# Tuning a minibinder against a DUF5615 domain-containing protein

The starting design is a 70-residue minibinder that lays its second strand alongside a strand of its target, a DUF5615 domain-containing protein from Betaproteobacteria. All structures and binding outcomes here are computed rather than measured, so they may be mistaken.

Target sequence: MRLLVDNQLPAALARWLSSKQLCAAHVTDVGLADASDSEIWRHAREESLVIVTKDDDFRILANHQRSIPPQVVWVRLGNCRKQALFTAFDSVLPQLIEALEAGESIVEIR

Starting design: QEEEEEKLRWYMIIIRIEAEGKYYELVIWRFITLKEAKEILKNPNVHALVPVEEGEWPENYGEDYEVLKQ

Here is the predicted structure of the unmutated complex.
């Protein structure tokens, strides 16, 4: 699986995920920093990516399509500092990986 | 009775993880039978399953939804 972290989440999250032996990039790493949601969705579909986002719009798109790729990890932790974000991901990481490998279209973290 | 167990419904599946005195939840959404839902509930990490309508993703399920718990 390959993860693409959206603009509303820090690039440091992509680096943190990579430190956990996951293939992760931020939209700024792939020239999509100014891309629309439609462009990011199309890219993720073409590249078979998992979009990691705080944005409800990607969850809505995934709910309409109901097939993968792409998959969506919907982060609903509210306003939190980077360390709290990393702690949350670290806590759920085994279950998150399992859900994504099972082909879940949407995984919400809250 | 057995036919109800084989009936397909949409479920929100709520997985609760405790870490450092806090709880985090993973929520996934599956179209499965009641029999499969009951098997998923046997997993100790699964907090609840909530039958929902197609396309429905409630932020809050406590009042207007049937909730399956262990």
């Amino acid at each position: 699986m390959r993860l693409l972290v959206d603009n509303q989440l820090p690039a440091a999250l992509a680096r943190w995920l990579s430190s956990k032996q996951l293939c992760a990039a931020h939209v700024t790493d792939v020239g999509l920093a100014d891309a629309s949601d439609s462009e990011i969705w199309r890219h993720a579909r073409e590249e078979s990516l998992v979009i990691v986002t705080k944005d409800d719009d990607f969850r809505i798109l995934a709910n309409h399509q109901r097939s993968i790729p792409p998959q969506v990890v919907w982060v609903r932790l509210g306003n939190c500092r980077k360390q709290a974000l990393f702690t949350a991901f670290d806590s759920v990481l085994p279950q998150l990986i399992e859900a994504l490998e099972a082909g879940e279209s949407i995984v919400e973290i809250r | 009775q057995e036919e109800e167990e084989e009936k397909l419904r949409w479920y929100m599946i709520i997985i609760r993880i405790e870490a450092e005195g806090k709880y985090y939840e993973l929520v996934i959404w599956r179209f499965i039978t009641l029999k499969e839902a009951k098997e998923i509930l046997k997993n100790p990490n699964v907090h609840a399953l909530v039958p929902v309508e197609e396309g429905e993703w409630p932020e809050n399920y406590g009042e207007d939804y049937e909730v399956l718990k262990q």

The binder's Glu25 and Val27 form backbone hydrogen bonds with the target's Arg110 and Glu108. Between them, binder Leu26 nestles among target Val92, Gln95, Leu96 and Val107. Further along, binder Trp29 rests against target Asn63 and Arg66, and binder Arg30 forms a salt bridge with target Glu104. A binder loop carrying Gly55, Trp57 and Glu59 extends the interface.

## Candidate 1: V27A and I28E

Together, V27A and I28E make predicted binding weaker. Binder Ala27 keeps the backbone hydrogen bond to target Glu108 but loses valine's contact with Arg110. Binder Ile28 lies against target Glu104 and Val107, whereas Glu28 touches Ala99 and brings its negative charge near Glu104. Charge repulsion and lost packing are both plausible causes, and the pair cannot separate them. The starting design remains the running best.

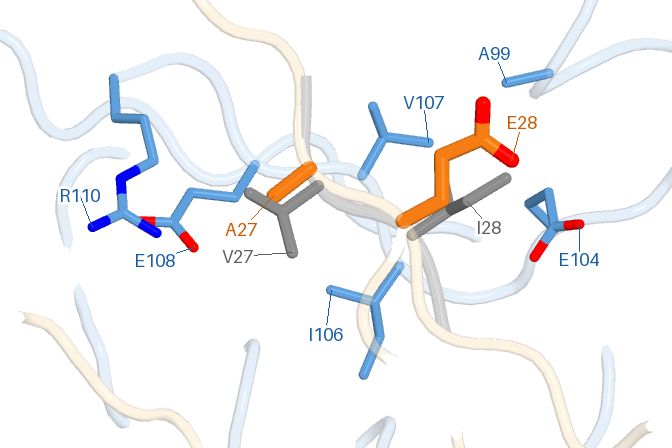
V27A and I28E, with old side chains in gray, new ones in orange, and target residues including Glu104, Val107 and Arg110 in blue. Throughout, dashed lines are the polar contacts of just the one model drawn; the text goes by what most predictions agree on, which may be fewer bonds.

## Candidate 2: Y24Q

With Y24Q, predicted binding is about the same. The binder's tyrosine leans on target Ala88 and Ser91, while glutamine touches Ala88 and Val92 and hydrogen-bonds to the Arg110 backbone. Elsewhere, binder Trp29 gains a backbone hydrogen bond to target Ile106, but binder Gly55 and Trp57 lose their hydrogen bonds. The gains and losses may cancel, and the mutation is not kept.

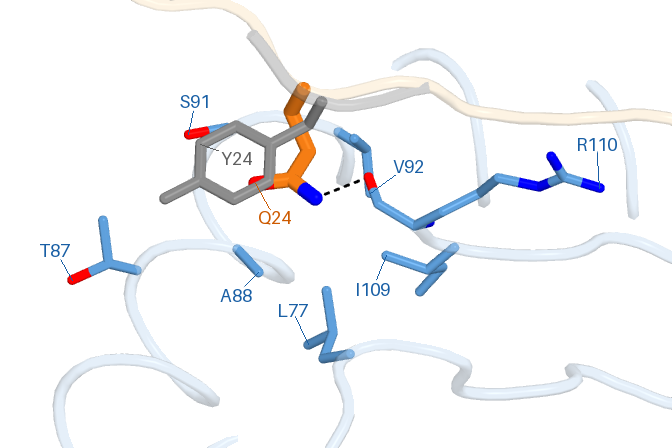
Y24Q with target residues including Ala88, Ser91, Val92 and Arg110.

## Candidate 3: L26W and E59S

Combining L26W with E59S gives far weaker predicted binding. The binder can no longer be placed reliably, so its new contacts are unknown. Tryptophan may be too bulky for leucine's site between target Val92 and Val107, and serine cannot replace glutamate's salt bridge to target Arg76. Either could contribute, and neither is carried forward.

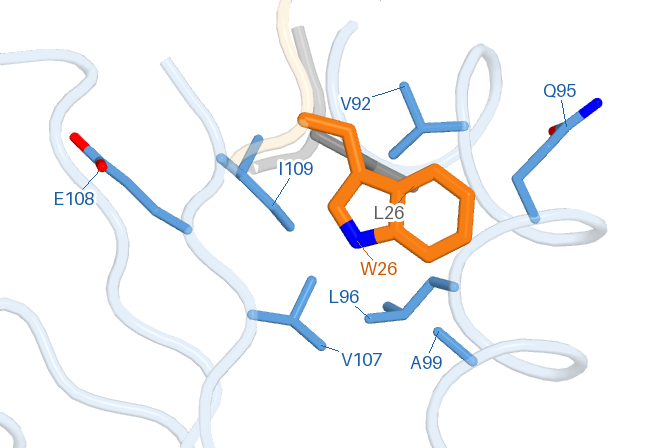
L26W with target residues including Val92, Gln95, Leu96 and Val107.

## Candidate 4: R30F

R30F makes predicted binding far weaker. Phenylalanine still touches target Glu104, but a neutral ring cannot form arginine's salt bridge. Binder Ile28 also loses contact with target Val107, and binder Gly55 its hydrogen bond to target Asn63. This acidic spot appears to need a positive partner, so Arg30 stays.

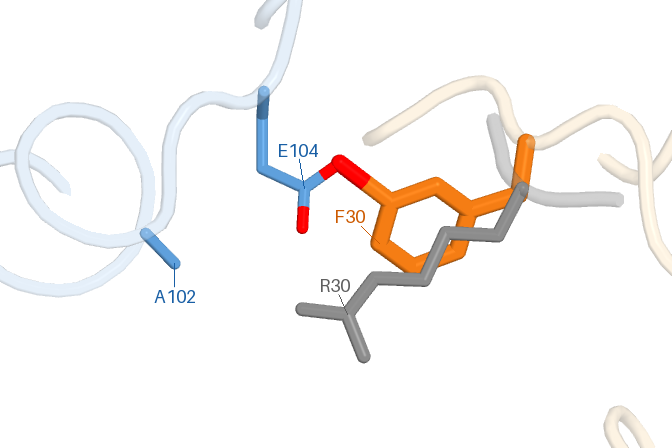
R30F beside target Ala102 and Glu104.

## Candidate 5: E59Y

E59Y leaves predicted binding essentially unchanged. The salt bridge to target Arg76 disappears, but tyrosine lies against both Arg76 and Arg110 and retains the backbone hydrogen bond to Arg110. Aromatic rings often sit well against arginine, which may offset the lost charge pair. The running best keeps Glu59.

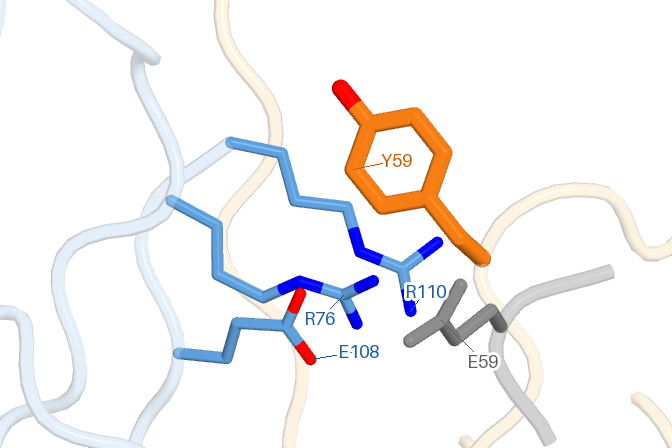
E59Y with target Arg76, Glu108 and Arg110.

## Candidate 6: I15L

After I15L, predicted binding is much as before. Ile15, on the binder's first strand, only grazes target Gln95, and leucine makes no lasting contact. Exchanging similar hydrophobic side chains at the fringe of the interface probably puts little at stake. The mutation is set aside.

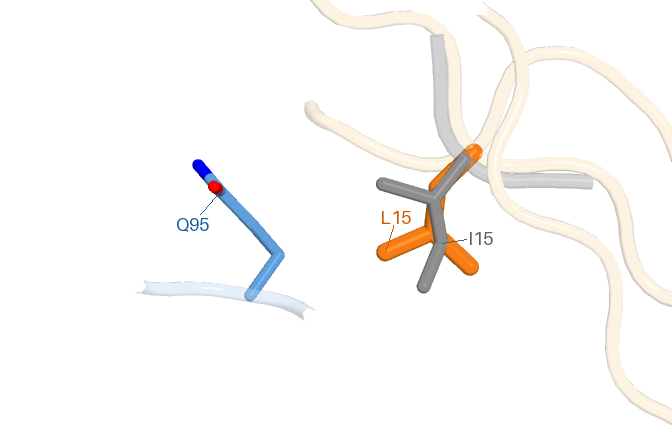
I15L near target Gln95.

## Candidate 7: L26A and I28N

For the pair L26A and I28N, predicted binding is far weaker. No dependable bound arrangement emerges. In the running best, binder Leu26 and Ile28 project from the same face of their strand, and both touch target Val107. Small alanine and polar asparagine would remove much of that hydrophobic surface, a likely explanation, although the share of each is unknown. Both are discarded.

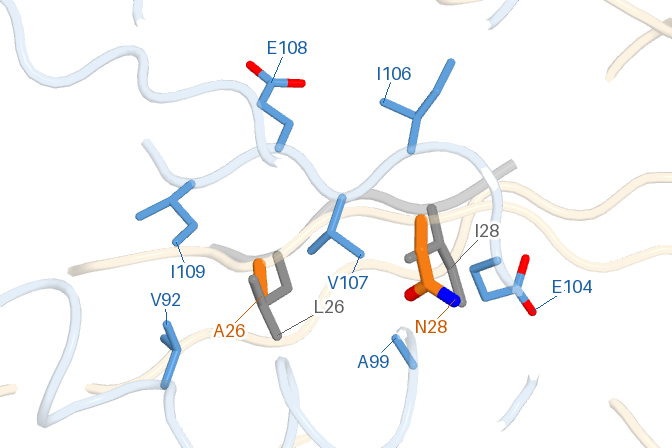
L26A and I28N with target residues including Val92, Ala99, Glu104 and Val107.

## Candidate 8: W29R

W29R makes predicted binding stronger. Where tryptophan rests against target Asn63 and Arg66, arginine forms a hydrogen bond to Asn63. Binder Tyr24 also gains contact with target Thr87. The polar surface around Asn63 may suit a flexible hydrogen-bond donor better than a large ring. This candidate becomes the running best.

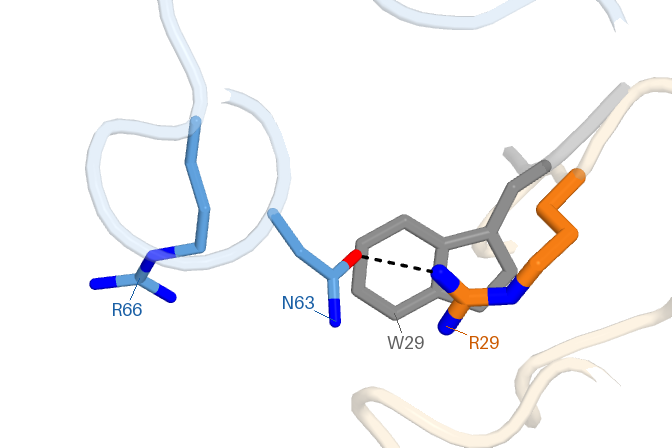
W29R beside target Asn63 and Arg66.

## Candidate 9: L26S and G55K

Adding L26S and G55K leaves predicted binding far weaker. The binder's position becomes too uncertain to assign contacts. Serine would put a small polar group in the largely hydrophobic site of binder Leu26, while lysine could distort the loop where binder Gly55 hydrogen-bonds to target Asn63. Neither is kept. Every replacement of Leu26 so far accompanies a large loss, though always alongside another mutation.

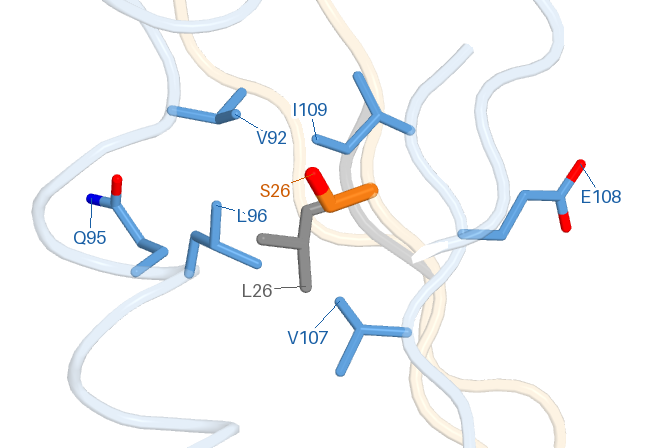
L26S laid onto the earlier design's pose, with target residues including Val92, Leu96 and Val107.

## Candidate 10: I17V

Predicted binding holds about level with I17V. In the running best, binder Ile17 touches target Ser91 and Gln95; valine touches Ser91 and Val92. The smaller branched side chain seems to serve equally well against this target helix, and Ile17 is retained.

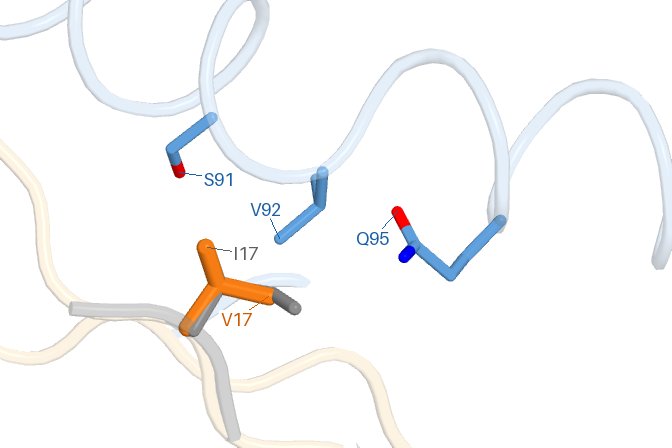
I17V with target Ser91, Val92 and Gln95.

## Candidate 11: R30K and Y61R

R30K and Y61R together produce no clear change in predicted binding. Lysine preserves the salt bridge to target Glu104. Binder Arg61 makes fuller contact with target Arg110 than tyrosine does, while binder Glu59 stops packing against target Arg76. Set beside R30F, this suggests that positive charge matters more at position 30 than arginine's exact shape, although the paired mutations could mask each other. Neither is adopted.

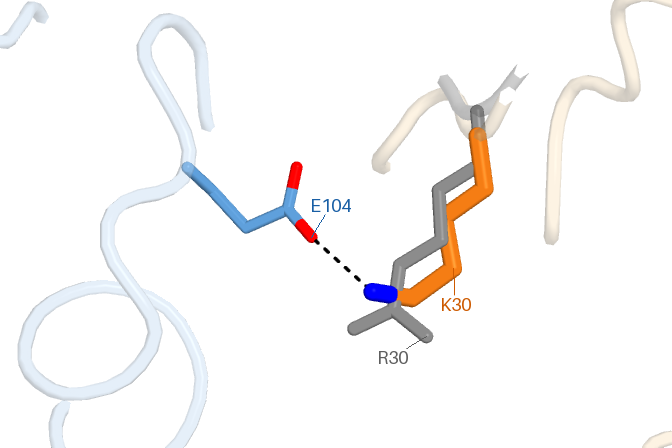
R30K beside target Glu104.

## Candidate 12: E25R

The charge reversal E25R leaves predicted binding about the same. In the running best, binder Glu25 forms both a backbone hydrogen bond and a salt bridge with target Arg110. Arginine keeps the backbone bond and lies against Arg110, and binder Glu59 regains a backbone hydrogen bond to that residue. Strand pairing seems to matter more here than charge. Glu25 stays.

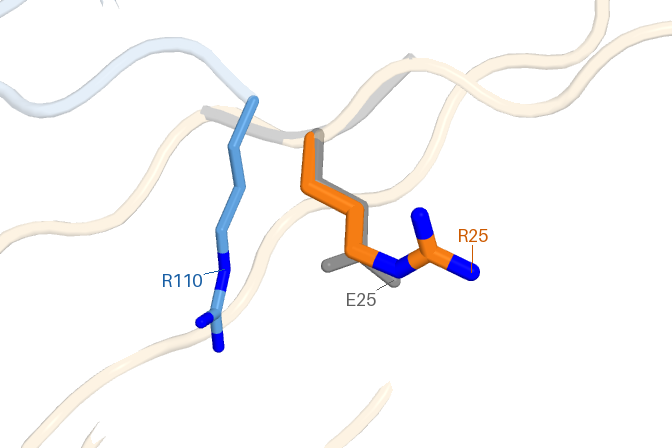
E25R beside target Arg110.

## Candidate 13: P51L

With P51L, predicted binding is stronger. Neither residue makes a persistent contact with the target, so contacts do not explain the gain. Position 51 lies in the binder's third strand, and proline lacks the backbone amide hydrogen used in strand pairing, so leucine may give a more regular sheet. P51L joins W29R in the running best.

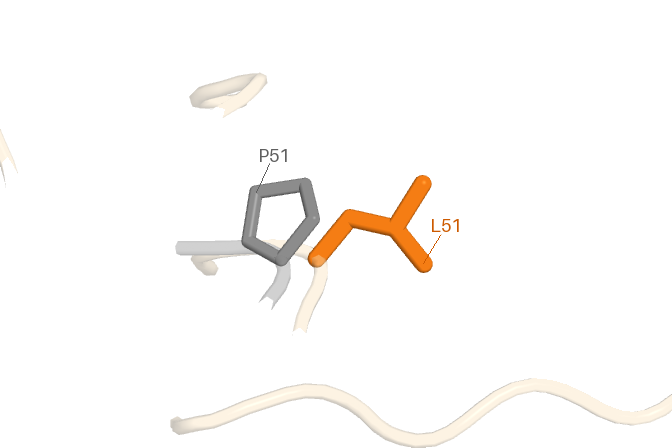
P51L, with no target residue close enough to be drawn.

## Candidate 14: E6L

E6L has no appreciable effect on predicted binding. Position 6 is in the binder's first helix, where neither glutamate nor leucine steadily engages the target. The added hydrophobic surface presumably finds nothing on the target to cover, and the mutation is dropped.

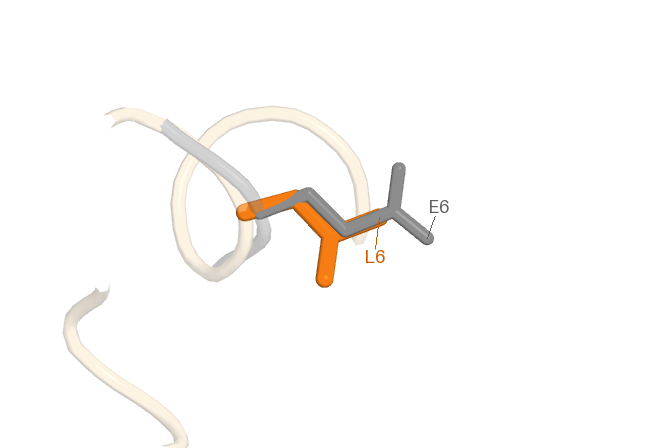
E6L, with no target residue near enough to appear.

## Candidate 15: F31Y and V52I

Introducing F31Y and V52I yields stronger predicted binding. Neither binder position holds a steady target contact before or after. Elsewhere, binder Ile15 settles against target Gln95, and binder Trp57 loses contact with target Arg59. A subtle adjustment of the fold is possible, but the contacts offer no clear explanation, and neither mutation can be credited alone. Both enter the running best.

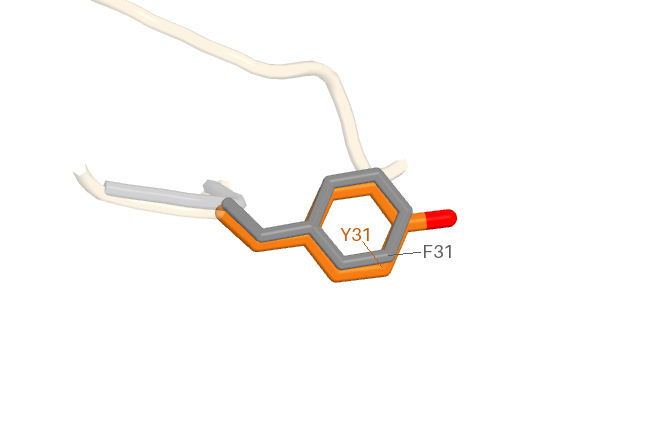
F31Y, with no target residue within drawing range.

## Candidate 16: R29L

Predicted binding becomes weaker with R29L. Arginine's hydrogen bond to target Asn63 is lost, and leucine only brushes Asn63 and Glu104. Contacts also shift around binder Ile15, Ile17, Tyr24 and Trp57. Since both tryptophan and leucine fare worse than arginine, this position seems to favor a long polar donor. Arg29 is retained.

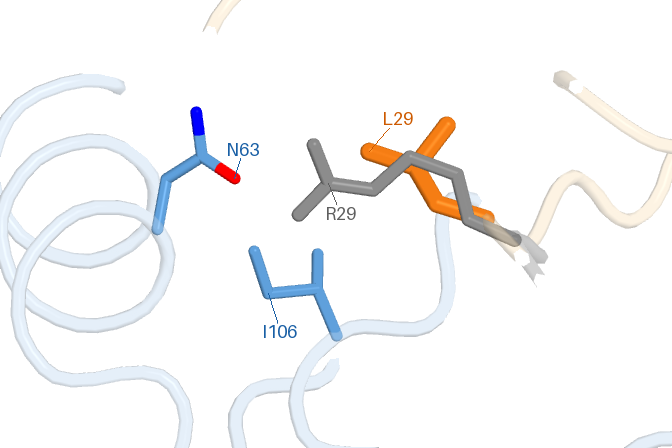
R29L with target Asn63 and Ile106.

## Candidate 17: Y24E

Y24E results in weaker predicted binding. In the running best, binder Tyr24 spans target Leu77, Thr87 and Ala88, whereas glutamate touches Ala88 and Ser91. Binder Ile15 also parts from target Gln95. Glutamine is tolerated here in the starting design, so losing the ring may not be the whole cause: a charge may be costly on this partly hydrophobic patch, or tyrosine may now contribute more. The mutation is rejected.

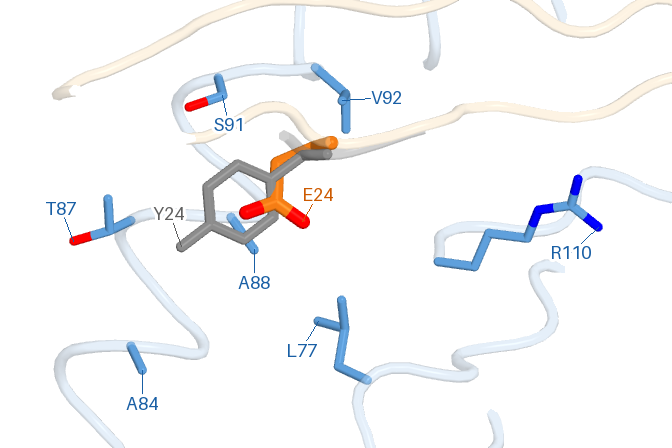
Y24E with target residues including Leu77, Thr87, Ala88 and Ser91.

## The final design and what the target favors

The best design overall is candidate 15, which carries W29R, F31Y, P51L and V52I. Its predicted binding is far stronger than that of the starting design, and its interface is modelled with confidence.

Final design: QEEEEEKLRWYMIIIRIEAEGKYYELVIRRYITLKEAKEILKNPNVHALVLIEEGEWPENYGEDYEVLKQ

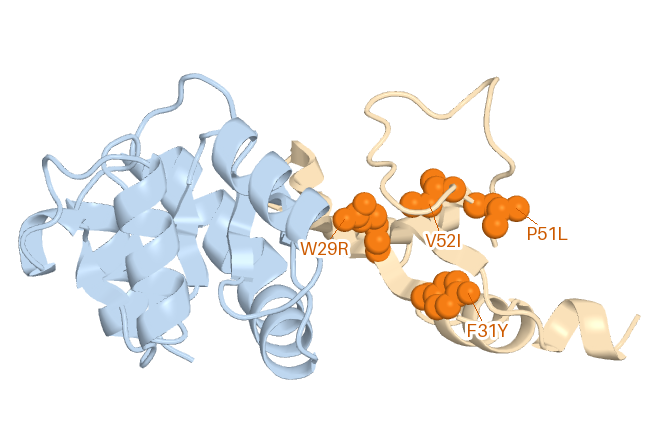
The final complex, with the target in pale blue, the binder in pale orange, and side chains that differ from the start as orange spheres.

The predictions favor a binder strand whose backbone, at positions 25 and 27, pairs with target Arg110 and Glu108. Along it they favor medium-sized hydrophobic side chains at 26 and 28 against target Val107 and the neighboring helix, although that evidence comes from paired mutations. They also favor an uncharged residue at 24, a long hydrogen-bond donor at 29 for target Asn63, and a positive charge at 30 for target Glu104.

In the binder's loop, Glu54 pairs with target Arg66 and Trp57 covers target Ile106 and Glu108, though neither is tested by mutation. Binder positions 15, 17, 25 and 59 tolerate the single mutations tried, so not every salt bridge is essential. Residues outside the interface matter too, with leucine preferred over proline at binder position 51.

The changes to avoid, according to these predictions, are much larger, smaller or polar side chains at binder position 26, polar or acidic ones at 28, an acid at 24, and hydrophobic replacements for the arginines at 29 and 30.